# A nanobody against a halobacterial winged helix-turn-helix protein

The nanobody covered a surface of helices and adjoining loops on its target, a winged helix-turn-helix DNA-binding protein from Halobacteria, of which the sequence here may be a single domain. Leucines, prolines and lysines made up one side of that surface, and glutamates and an aspartate lay along the other. All structures and binding effects described here were computed, and none was measured.

Target sequence: MSTSTADEQATAAEEPLTETEYRERLRELPPSAKLVAKVLETDSPLSQGQLAEESLLPDRTVRYALNRLEDVDLVESRYSFRDARKQVYSLNH

Starting nanobody: QVQLQESGGGLVQPGGSLRLSCAASGFTFSRYIMSWVRQAPGEGREWVSTIGYDGDITYYADSVEGRFTIARDNVKNTLYLLMDSLKSDDTAVYYCARGRLGRGGYRRLYWGQGTQVTVSS

The two are predicted to dock like this:
């Protein structure tokens, strides 16, 4: 496809991500982001610290990966109700 | 019960190559992200490379990218590090590391005993 998923740029704003859209956006990201996404596919939601422990990546590499994933809307974060200062991450698909 | 056993280290000249292996047992190998980490004398541990569950995603430290290749064989439960174009700065004990140890009784990492790589003329 020469454009985003379903040949429509606007479909991402109106509809949830398909598996094809998810894979295409992820393909453009660096390996660190791909690894973090893979961990979240297996376990979610997770904090940045848990992602570092599970991916075995340095802490700042995990932060960079999450920023890249957030930039293309593949992850979302929220504050934990039980620990209001702790952010946890999950995939948007 | 979980065991990681590294091998394949040795003395090699600059520019040479080595293949490290890590035999894994006591857990379902294919369910874990695996890494190589190294420690030079008097230094902290330095992350080298990480490989995803089925081997399709790899990531390398800048210092080794282009020279090292991480691989895994989930049938033989073995992790590999193919090292080419070795330099004196690569001299270290290399450890195989497993991620994720379970949430309730988590130990952050599990390490093997290591294998020594010495790059010297």
């Amino acid at each position: 496809m020469s454009t985003s998923t379903a040949d429509e740029q606007a479909t991402a704003a109106e509809e949830p991500l398909t598996e094809t859209e998810y894979r295409e956006r992820l393909r453009e990201l660096p390996p660190s982001a791909k690894l973090v996404a893979k961990v979240l596919e297996t376990d979610s939601p997770l904090s940045q610290g848990q992602l570092a422990e599970e991916s075995l990546l340095p802490d700042r590499t995990v932060r960079y990966a999450l920023n890249r994933l957030e930039d293309v809307d593949l992850v979302e974060s929220r504050y934990s109700f039980r620990d209001a200062r702790k952010q946890v991450y999950s995939l948007n698909h | 019960q979980v065991q990681l056993q590294e091998s394949g280290g040795g003395l090699v000249q600059p520019g040479g190559s080595l293949r490290l292996s890590c035999a894994a047992s006591g857990f379902t190998f294919s369910r874990y992200i695996m890494s190589w980490v190294r420690q030079a004398p008097g230094e902290g541990r330095e992350w080298v490379s990480t490989i995803g569950y089925d081997g399709d995603i790899t990531y390398y430290a800048d210092s080794v990218e282009g020279r090292f290749t991480i691989a895994r064989d989930n049938v033989k439960n073995t992790l590999y590090l193919l090292m080419d174009s070795l330099k004196s700065d690569d001299t270290a004990v290399y450890y195989c590391a497993r991620g994720r140890l379970g949430r309730g009784g988590y130990r952050r990492l599990y390490w093997g005993q290591g294998t020594q790589v010495t790059v010297s003329s």

Residues were numbered sequentially along each chain, without an antibody numbering scheme.

In the starting model, the binder's CDR2 loop lay across the target helix carrying Lys34, Leu35 and Lys38. CDR1, framework residue Trp47 and CDR3 residue Leu109 met the target stretch from Ser55 to Pro58. Each mutant was made from the working design, meaning the best sequence up to that point, and was ranked against it.

## CDR3 and CDR2 on either side of the site

The swap p.Arg108His changed a CDR3 arginine that had no lasting contact with the target. The mutant ranked worse, and the starting sequence remained the working design. With histidine there, the binder could not be placed reliably on the target. The contacts did not explain the loss.

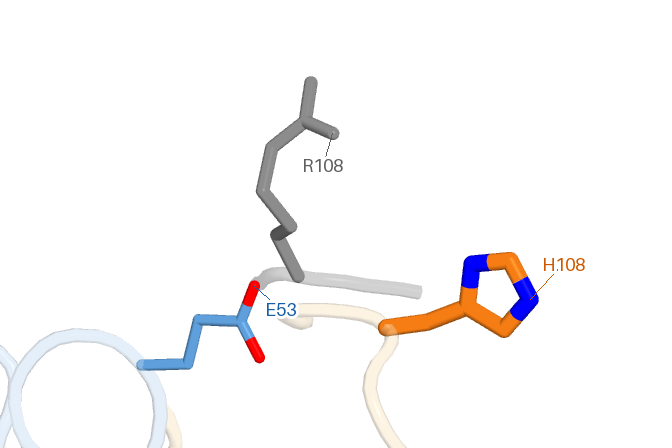
The p.Arg108His swap near target Glu53, overlaid on the earlier pose, with the old side chain in gray, the new one in orange and the target in blue. Each close-up shows one of several predicted models, with close polar atoms joined by dashes; a bond that most other predictions lack is treated as absent in the text.

In CDR2, p.Ile57Leu replaced an isoleucine that rested against target Lys34, Leu35 and Lys38. This mutant ranked worse and was set aside. Its binding geometry was uncertain, so no new contacts could be assigned. Because the two side chains share size and hydrophobicity, the likely difference was shape: isoleucine branches next to the backbone, which may have suited both the loop and the helix it faced.

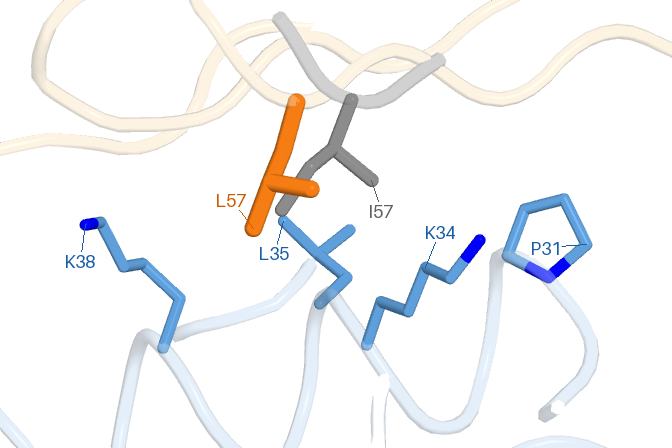
The binder's p.Ile57Leu swap beside target Pro31, Lys34, Leu35 and Lys38.

## CDR3 at the acidic patch

The swap p.Arg100Ala shortened a CDR3 arginine that only grazed target Glu53 and Glu54. The mutant ranked far better and became the working design. Ala100 sat against both glutamates, and its backbone hydrogen-bonded to the backbone of Glu53. Farther along the loop, binder Gly102 gained a backbone hydrogen bond to target Asp43. Although arginine looked like a natural partner for an acidic patch, its bulk had probably held the loop away, whereas a methyl group let the main chain come within bonding distance.

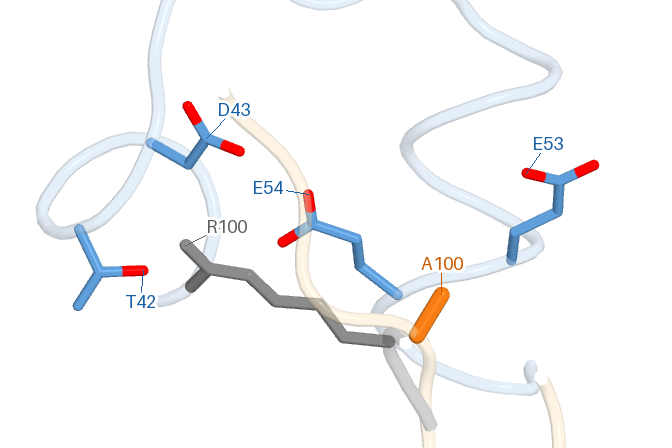
The p.Arg100Ala swap with target Thr42, Asp43, Glu53 and Glu54.

Binder Arg107 lay against target Gln50 and formed salt bridges with Glu53 and Glu54, and p.Arg107Leu put a hydrophobic side chain in its place. The ranking was essentially unchanged, so the swap was not kept. Leu107 made no persistent contact with the target. The salt bridges apparently gave little net benefit, as often happens with exposed ion pairs that must compete with water.

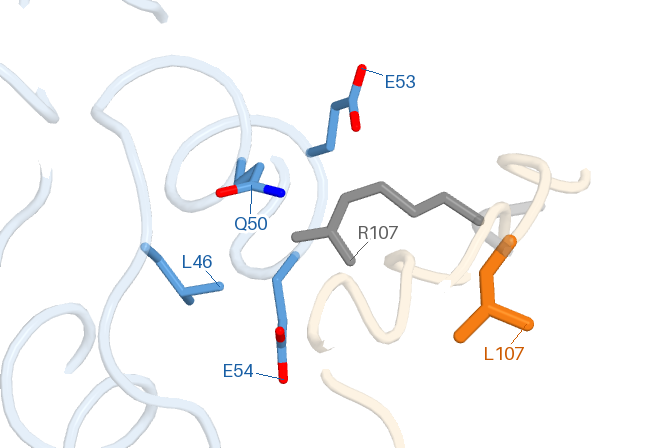
The p.Arg107Leu swap with target Leu46, Gln50, Glu53 and Glu54.

With p.Arg107Gln, the same arginine, still touching target Gln50 and paired with the glutamates, gave way to a neutral polar residue. This mutant ranked better and was carried forward. Gln107 had no regular partner on the target either, but binder Thr50 gained a hydrogen bond to the backbone of target Ser55. Removing the charge could not by itself account for the gain, since leucine had also removed it. Glutamine may have been more comfortable facing water, indirectly helping the binder to settle.

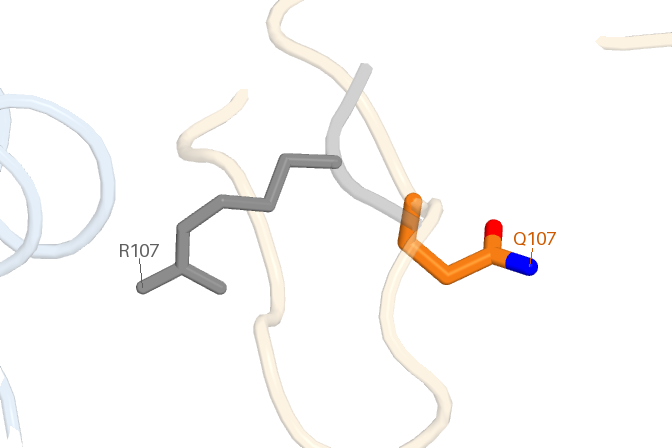
The p.Arg107Gln swap, with the earlier binder overlaid on the new pose and no target residue near enough to draw.

The swap p.Gly102Leu added a side chain to the CDR3 glycine whose backbone hydrogen-bonded to target Asp43 and Glu54. It ranked far worse, and the glycine was retained. No dependable model of the complex emerged. Glycine takes up little room and allows backbone angles that other residues resist, so leucine may have crowded the target or distorted the turn that presented those bonds.

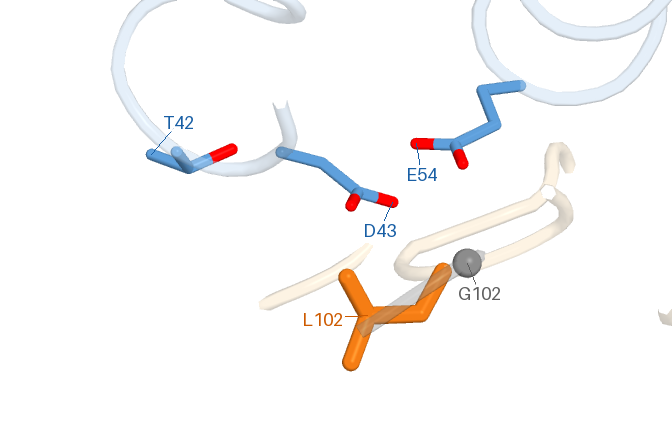
The p.Gly102Leu swap overlaid on the earlier pose, with target Thr42, Asp43 and Glu54.

## CDR1 between the target helices

In CDR1, p.Ile33Leu moved the branch point of a side chain that touched target Ser55. The mutant ranked better and took over as the working design, which now held Leu33, Ala100 and Gln107. Leu33 stayed against Ser55 and also reached target Val39. Meanwhile, binder Trp47 and Thr50 lost hydrogen bonds to the backbone of target Leu56, and Thr50 lost contact with target Leu57. The added hydrophobic fit plausibly outweighed those losses. The same exchange had ranked worse at binder position 57, so its value depended on the surroundings.

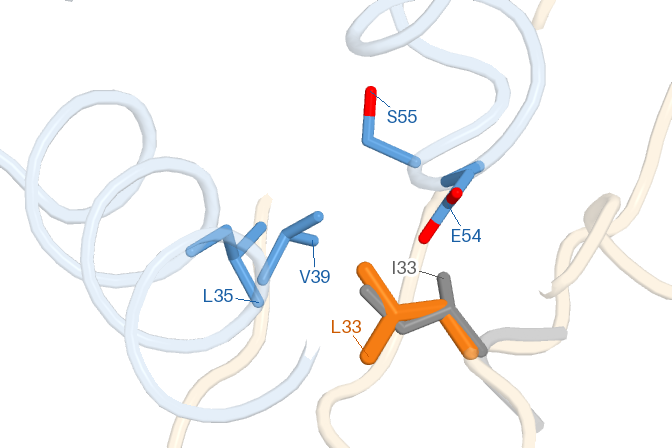
The p.Ile33Leu swap among target Leu35, Val39, Glu54 and Ser55.

## CDR3 along target Asp43 and Glu53

Binder Arg103 hydrogen-bonded through its backbone to target Asp43, and it also lay against target Ser44 and bonded to that residue's backbone. The swap p.Arg103Thr made it short and neutral. The mutant ranked about the same, and arginine stayed. Thr103 preserved the bond to Asp43 and traded the Ser44 contacts for a hydrogen bond to the backbone of target Thr42. This suggested that the long, charged side chain was dispensable.

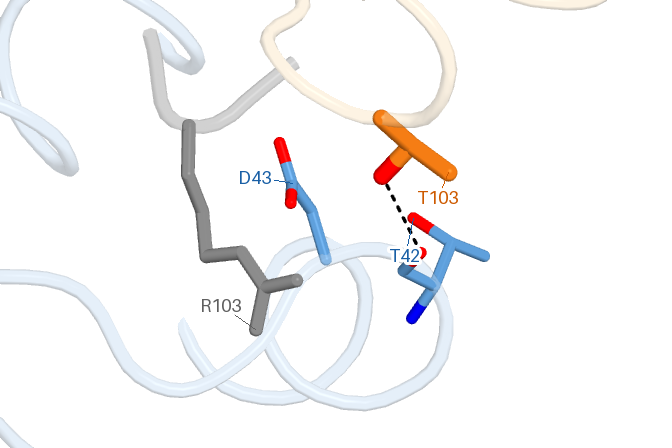
The p.Arg103Thr swap near target Thr42 and Asp43, with the earlier binder overlaid on the new pose.

The swap p.Ala100Asp introduced a carboxylate where alanine nestled against target Glu53 and Glu54 and shared a main-chain hydrogen bond with Glu53. It ranked worse than the working design and was dropped. The main-chain bond survived, but Asp100 brought its negative charge close to that of Glu53, and binder Leu109 lost its contact with the same glutamate. Repulsion between like charges was the likely cost.

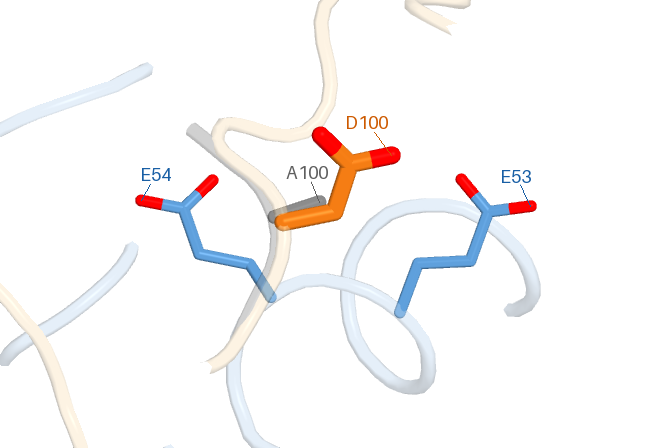
The p.Ala100Asp swap facing target Glu53 and Glu54.

In p.Arg103Lys, a different positive side chain replaced the arginine that engaged target Asp43 and Ser44. The mutant ranked roughly level with the working design, which stayed as it was. Lys103 kept the backbone hydrogen bond to Asp43 and leaned on that residue instead of Ser44. As with threonine, the side-chain contacts shifted with little consequence, pointing to the backbone bond as the more important feature.

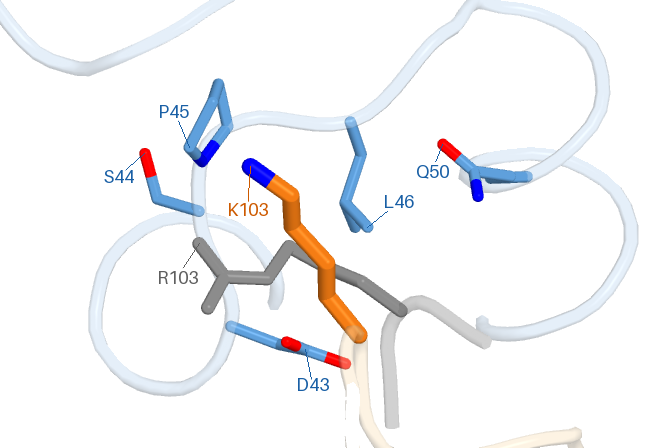
The p.Arg103Lys swap with target Asp43, Ser44, Pro45, Leu46 and Gln50.

## CDR2 and CDR1 over the target's leucines

The swap p.Tyr59Glu removed a CDR2 aromatic ring that spanned target Pro31, Ser32, Leu57 and Thr61. The mutant ranked far worse and was not kept. The prediction did not settle on a clear bound arrangement. Tyrosine had offered a broad, mostly nonpolar face to separate segments of the target. Glutamate probably could not fill that space, and its charge would have been costly to bury.

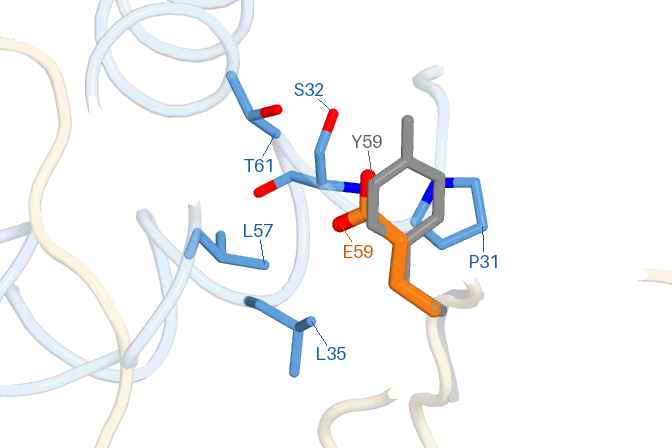
The p.Tyr59Glu swap overlaid on the earlier pose, with target Pro31, Ser32, Leu35, Leu57 and Thr61.

Also in CDR2, p.Ile51Asp replaced an isoleucine that made only glancing contact with target Leu35. A far worse ranking followed, so Ile51 remained. The mutant's position on the target was unresolved, and losing so slight a contact hardly explained the drop. This residue usually points into the body of a nanobody, where a charged aspartate could have disturbed the support beneath CDR2.

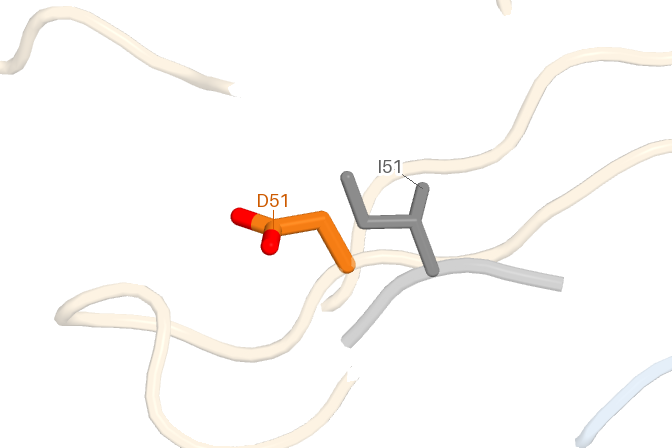
The p.Ile51Asp swap, with no target residue close enough to be shown.

The swap p.Ser35Phe put a large aromatic group in place of the small CDR1 serine that met target Leu56. It ranked far worse, leaving the working design unchanged. No trustworthy placement was obtained. Phenylalanine often pairs well with leucine, but here there was probably no room for the ring between the binder's surface and Leu56.

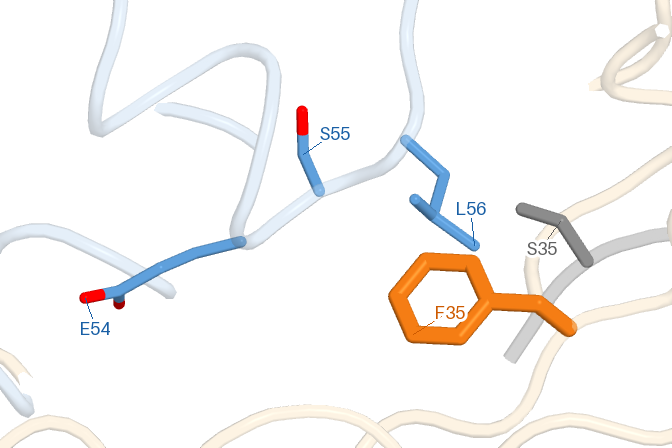
The binder's p.Ser35Phe swap beside target Glu54, Ser55 and Leu56.

## The CDR3 edge and the center of the interface

With p.Arg103Ser, the arginine that bonded to target Asp43 and Ser44 was cut back to a small hydroxyl side chain. The ranking hardly moved, and the swap was not adopted. Ser103 retained only the backbone hydrogen bond to Asp43. That bond appeared to be enough, in agreement with the threonine and lysine mutants.

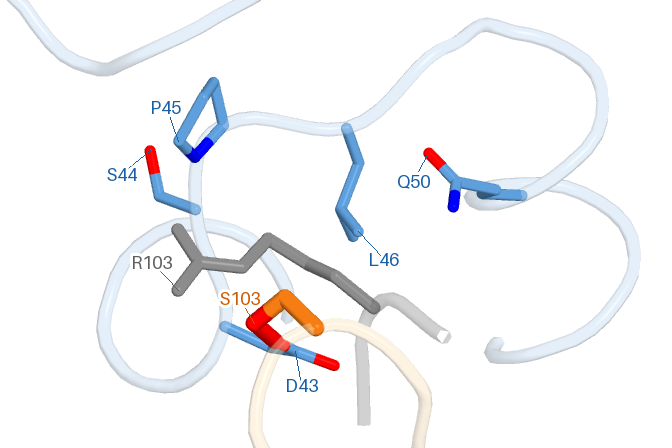
The p.Arg103Ser swap with target Asp43, Ser44, Pro45, Leu46 and Gln50.

The swap p.Ala100His placed an imidazole ring where alanine touched target Glu53 and Glu54 and bonded to the Glu53 backbone. This mutant ranked worse, and alanine was retained. His100 touched Glu53 and hydrogen-bonded to it, but the bond between the backbones and the contact with Glu54 were gone. Binder Leu109 also lost touch with Glu53. Taken with arginine and aspartate, histidine suggested that a larger side chain interfered with the loop's close approach, even when it made a bond of its own.

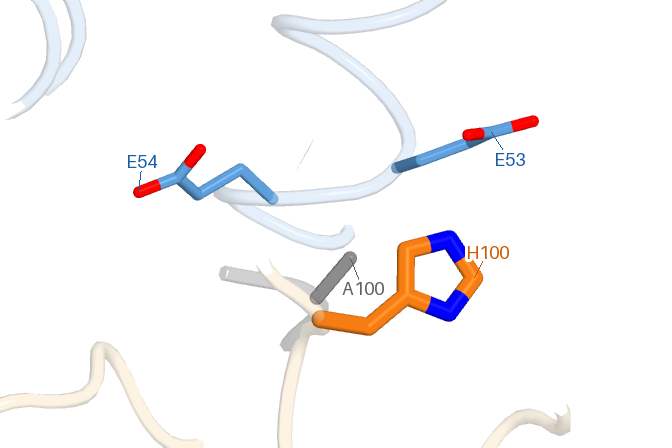
The p.Ala100His swap next to target Glu53 and Glu54.

At the base of CDR2, p.Thr50Leu replaced a threonine that contacted target Leu35 and hydrogen-bonded to the backbone of target Ser55. The mutant ranked far worse and was discarded. Its modelled complex was too uncertain for contacts to be read. Leucine lacked the hydroxyl and needed more space, so it may have both removed a polar link and crowded the center of the interface.

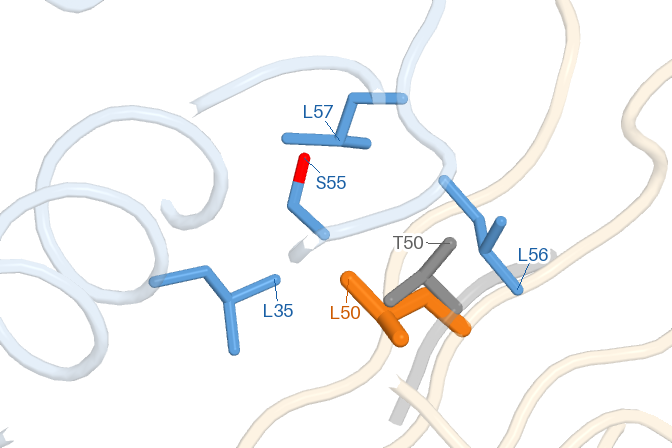
The p.Thr50Leu swap with target Leu35, Ser55, Leu56 and Leu57.

In p.Arg103Pro, proline took the place of the arginine that lay on target Ser44 and bonded through its backbone to Asp43. It ranked far worse, and the working design kept Arg103. Pro103 had no stable contact with the target, and binder Gly102 lost its backbone bonds to Asp43 and Glu54. Binder Ala100 and Leu101 gained backbone hydrogen bonds to target Glu54, and Leu101 replaced Ala100 in resting against it. Unlike threonine, lysine and serine, proline has no backbone amide hydrogen to donate, and its ring restricts the chain. It probably broke the link to Asp43 and pushed the loop into a less favorable shape.

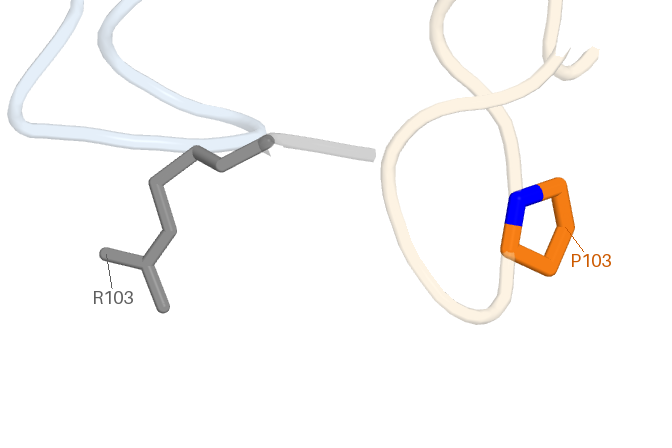
The p.Arg103Pro swap, with the earlier binder overlaid on the new pose and no target residue within drawing range.

The swap p.Ser35Asp placed an acidic side chain at the CDR1 serine touching target Leu56. The mutant ranked far worse, so serine stayed. How it would sit on the target could not be predicted with confidence. Burying a charge against leucine was a likely penalty, and together with phenylalanine the result suggested a position suited to something both small and neutral.

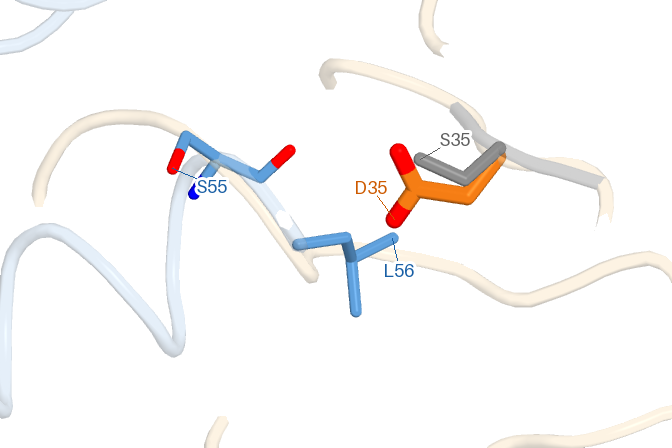
The binder's p.Ser35Asp swap overlaid on the earlier pose, with target Ser55 and Leu56.

## The whole interface

The best design overall carried p.Ile33Leu, p.Arg100Ala and p.Arg107Gln. It ranked far better than the starting nanobody, and its interface was predicted with confidence.

Final nanobody: QVQLQESGGGLVQPGGSLRLSCAASGFTFSRYLMSWVRQAPGEGREWVSTIGYDGDITYYADSVEGRFTIARDNVKNTLYLLMDSLKSDDTAVYYCARGALGRGGYQRLYWGQGTQVTVSS

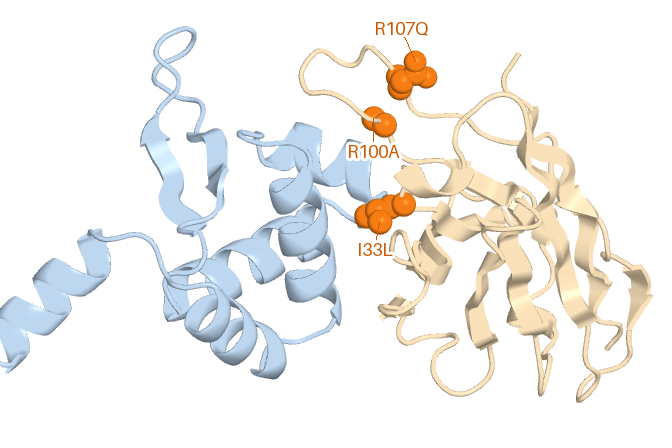
The whole final complex, with the target in pale blue, the binder in pale orange and the changed side chains Leu33, Ala100 and Gln107 as orange spheres.

Over the target's leucine-rich surface, the predictions favored closely fitted aliphatic and aromatic side chains. Binder Leu33 reached target Val39, binder Ile57 and Tyr53 covered the helix around target Lys38, and binder Tyr59 and Trp47 flanked target Leu57. Binder Leu109 spanned target Glu53 and Leu56. Small, neutral residues were preferred at the center, as in binder Ser35 and Thr50.

At target Asp43, Glu53 and Glu54, the predictions favored hydrogen bonds from the CDR3 backbone over positive side chains. In the binder, that meant alanine at 100, glycine at 102 and a residue with a free backbone amide hydrogen at 103, with glutamine preferred at 107. The changes to avoid were added bulk at binder positions 35, 50, 100 and 102, negative charge at 35, 51, 59 and 100, proline at 103, leucine at 57 and, for reasons the contacts left unclear, histidine at 108.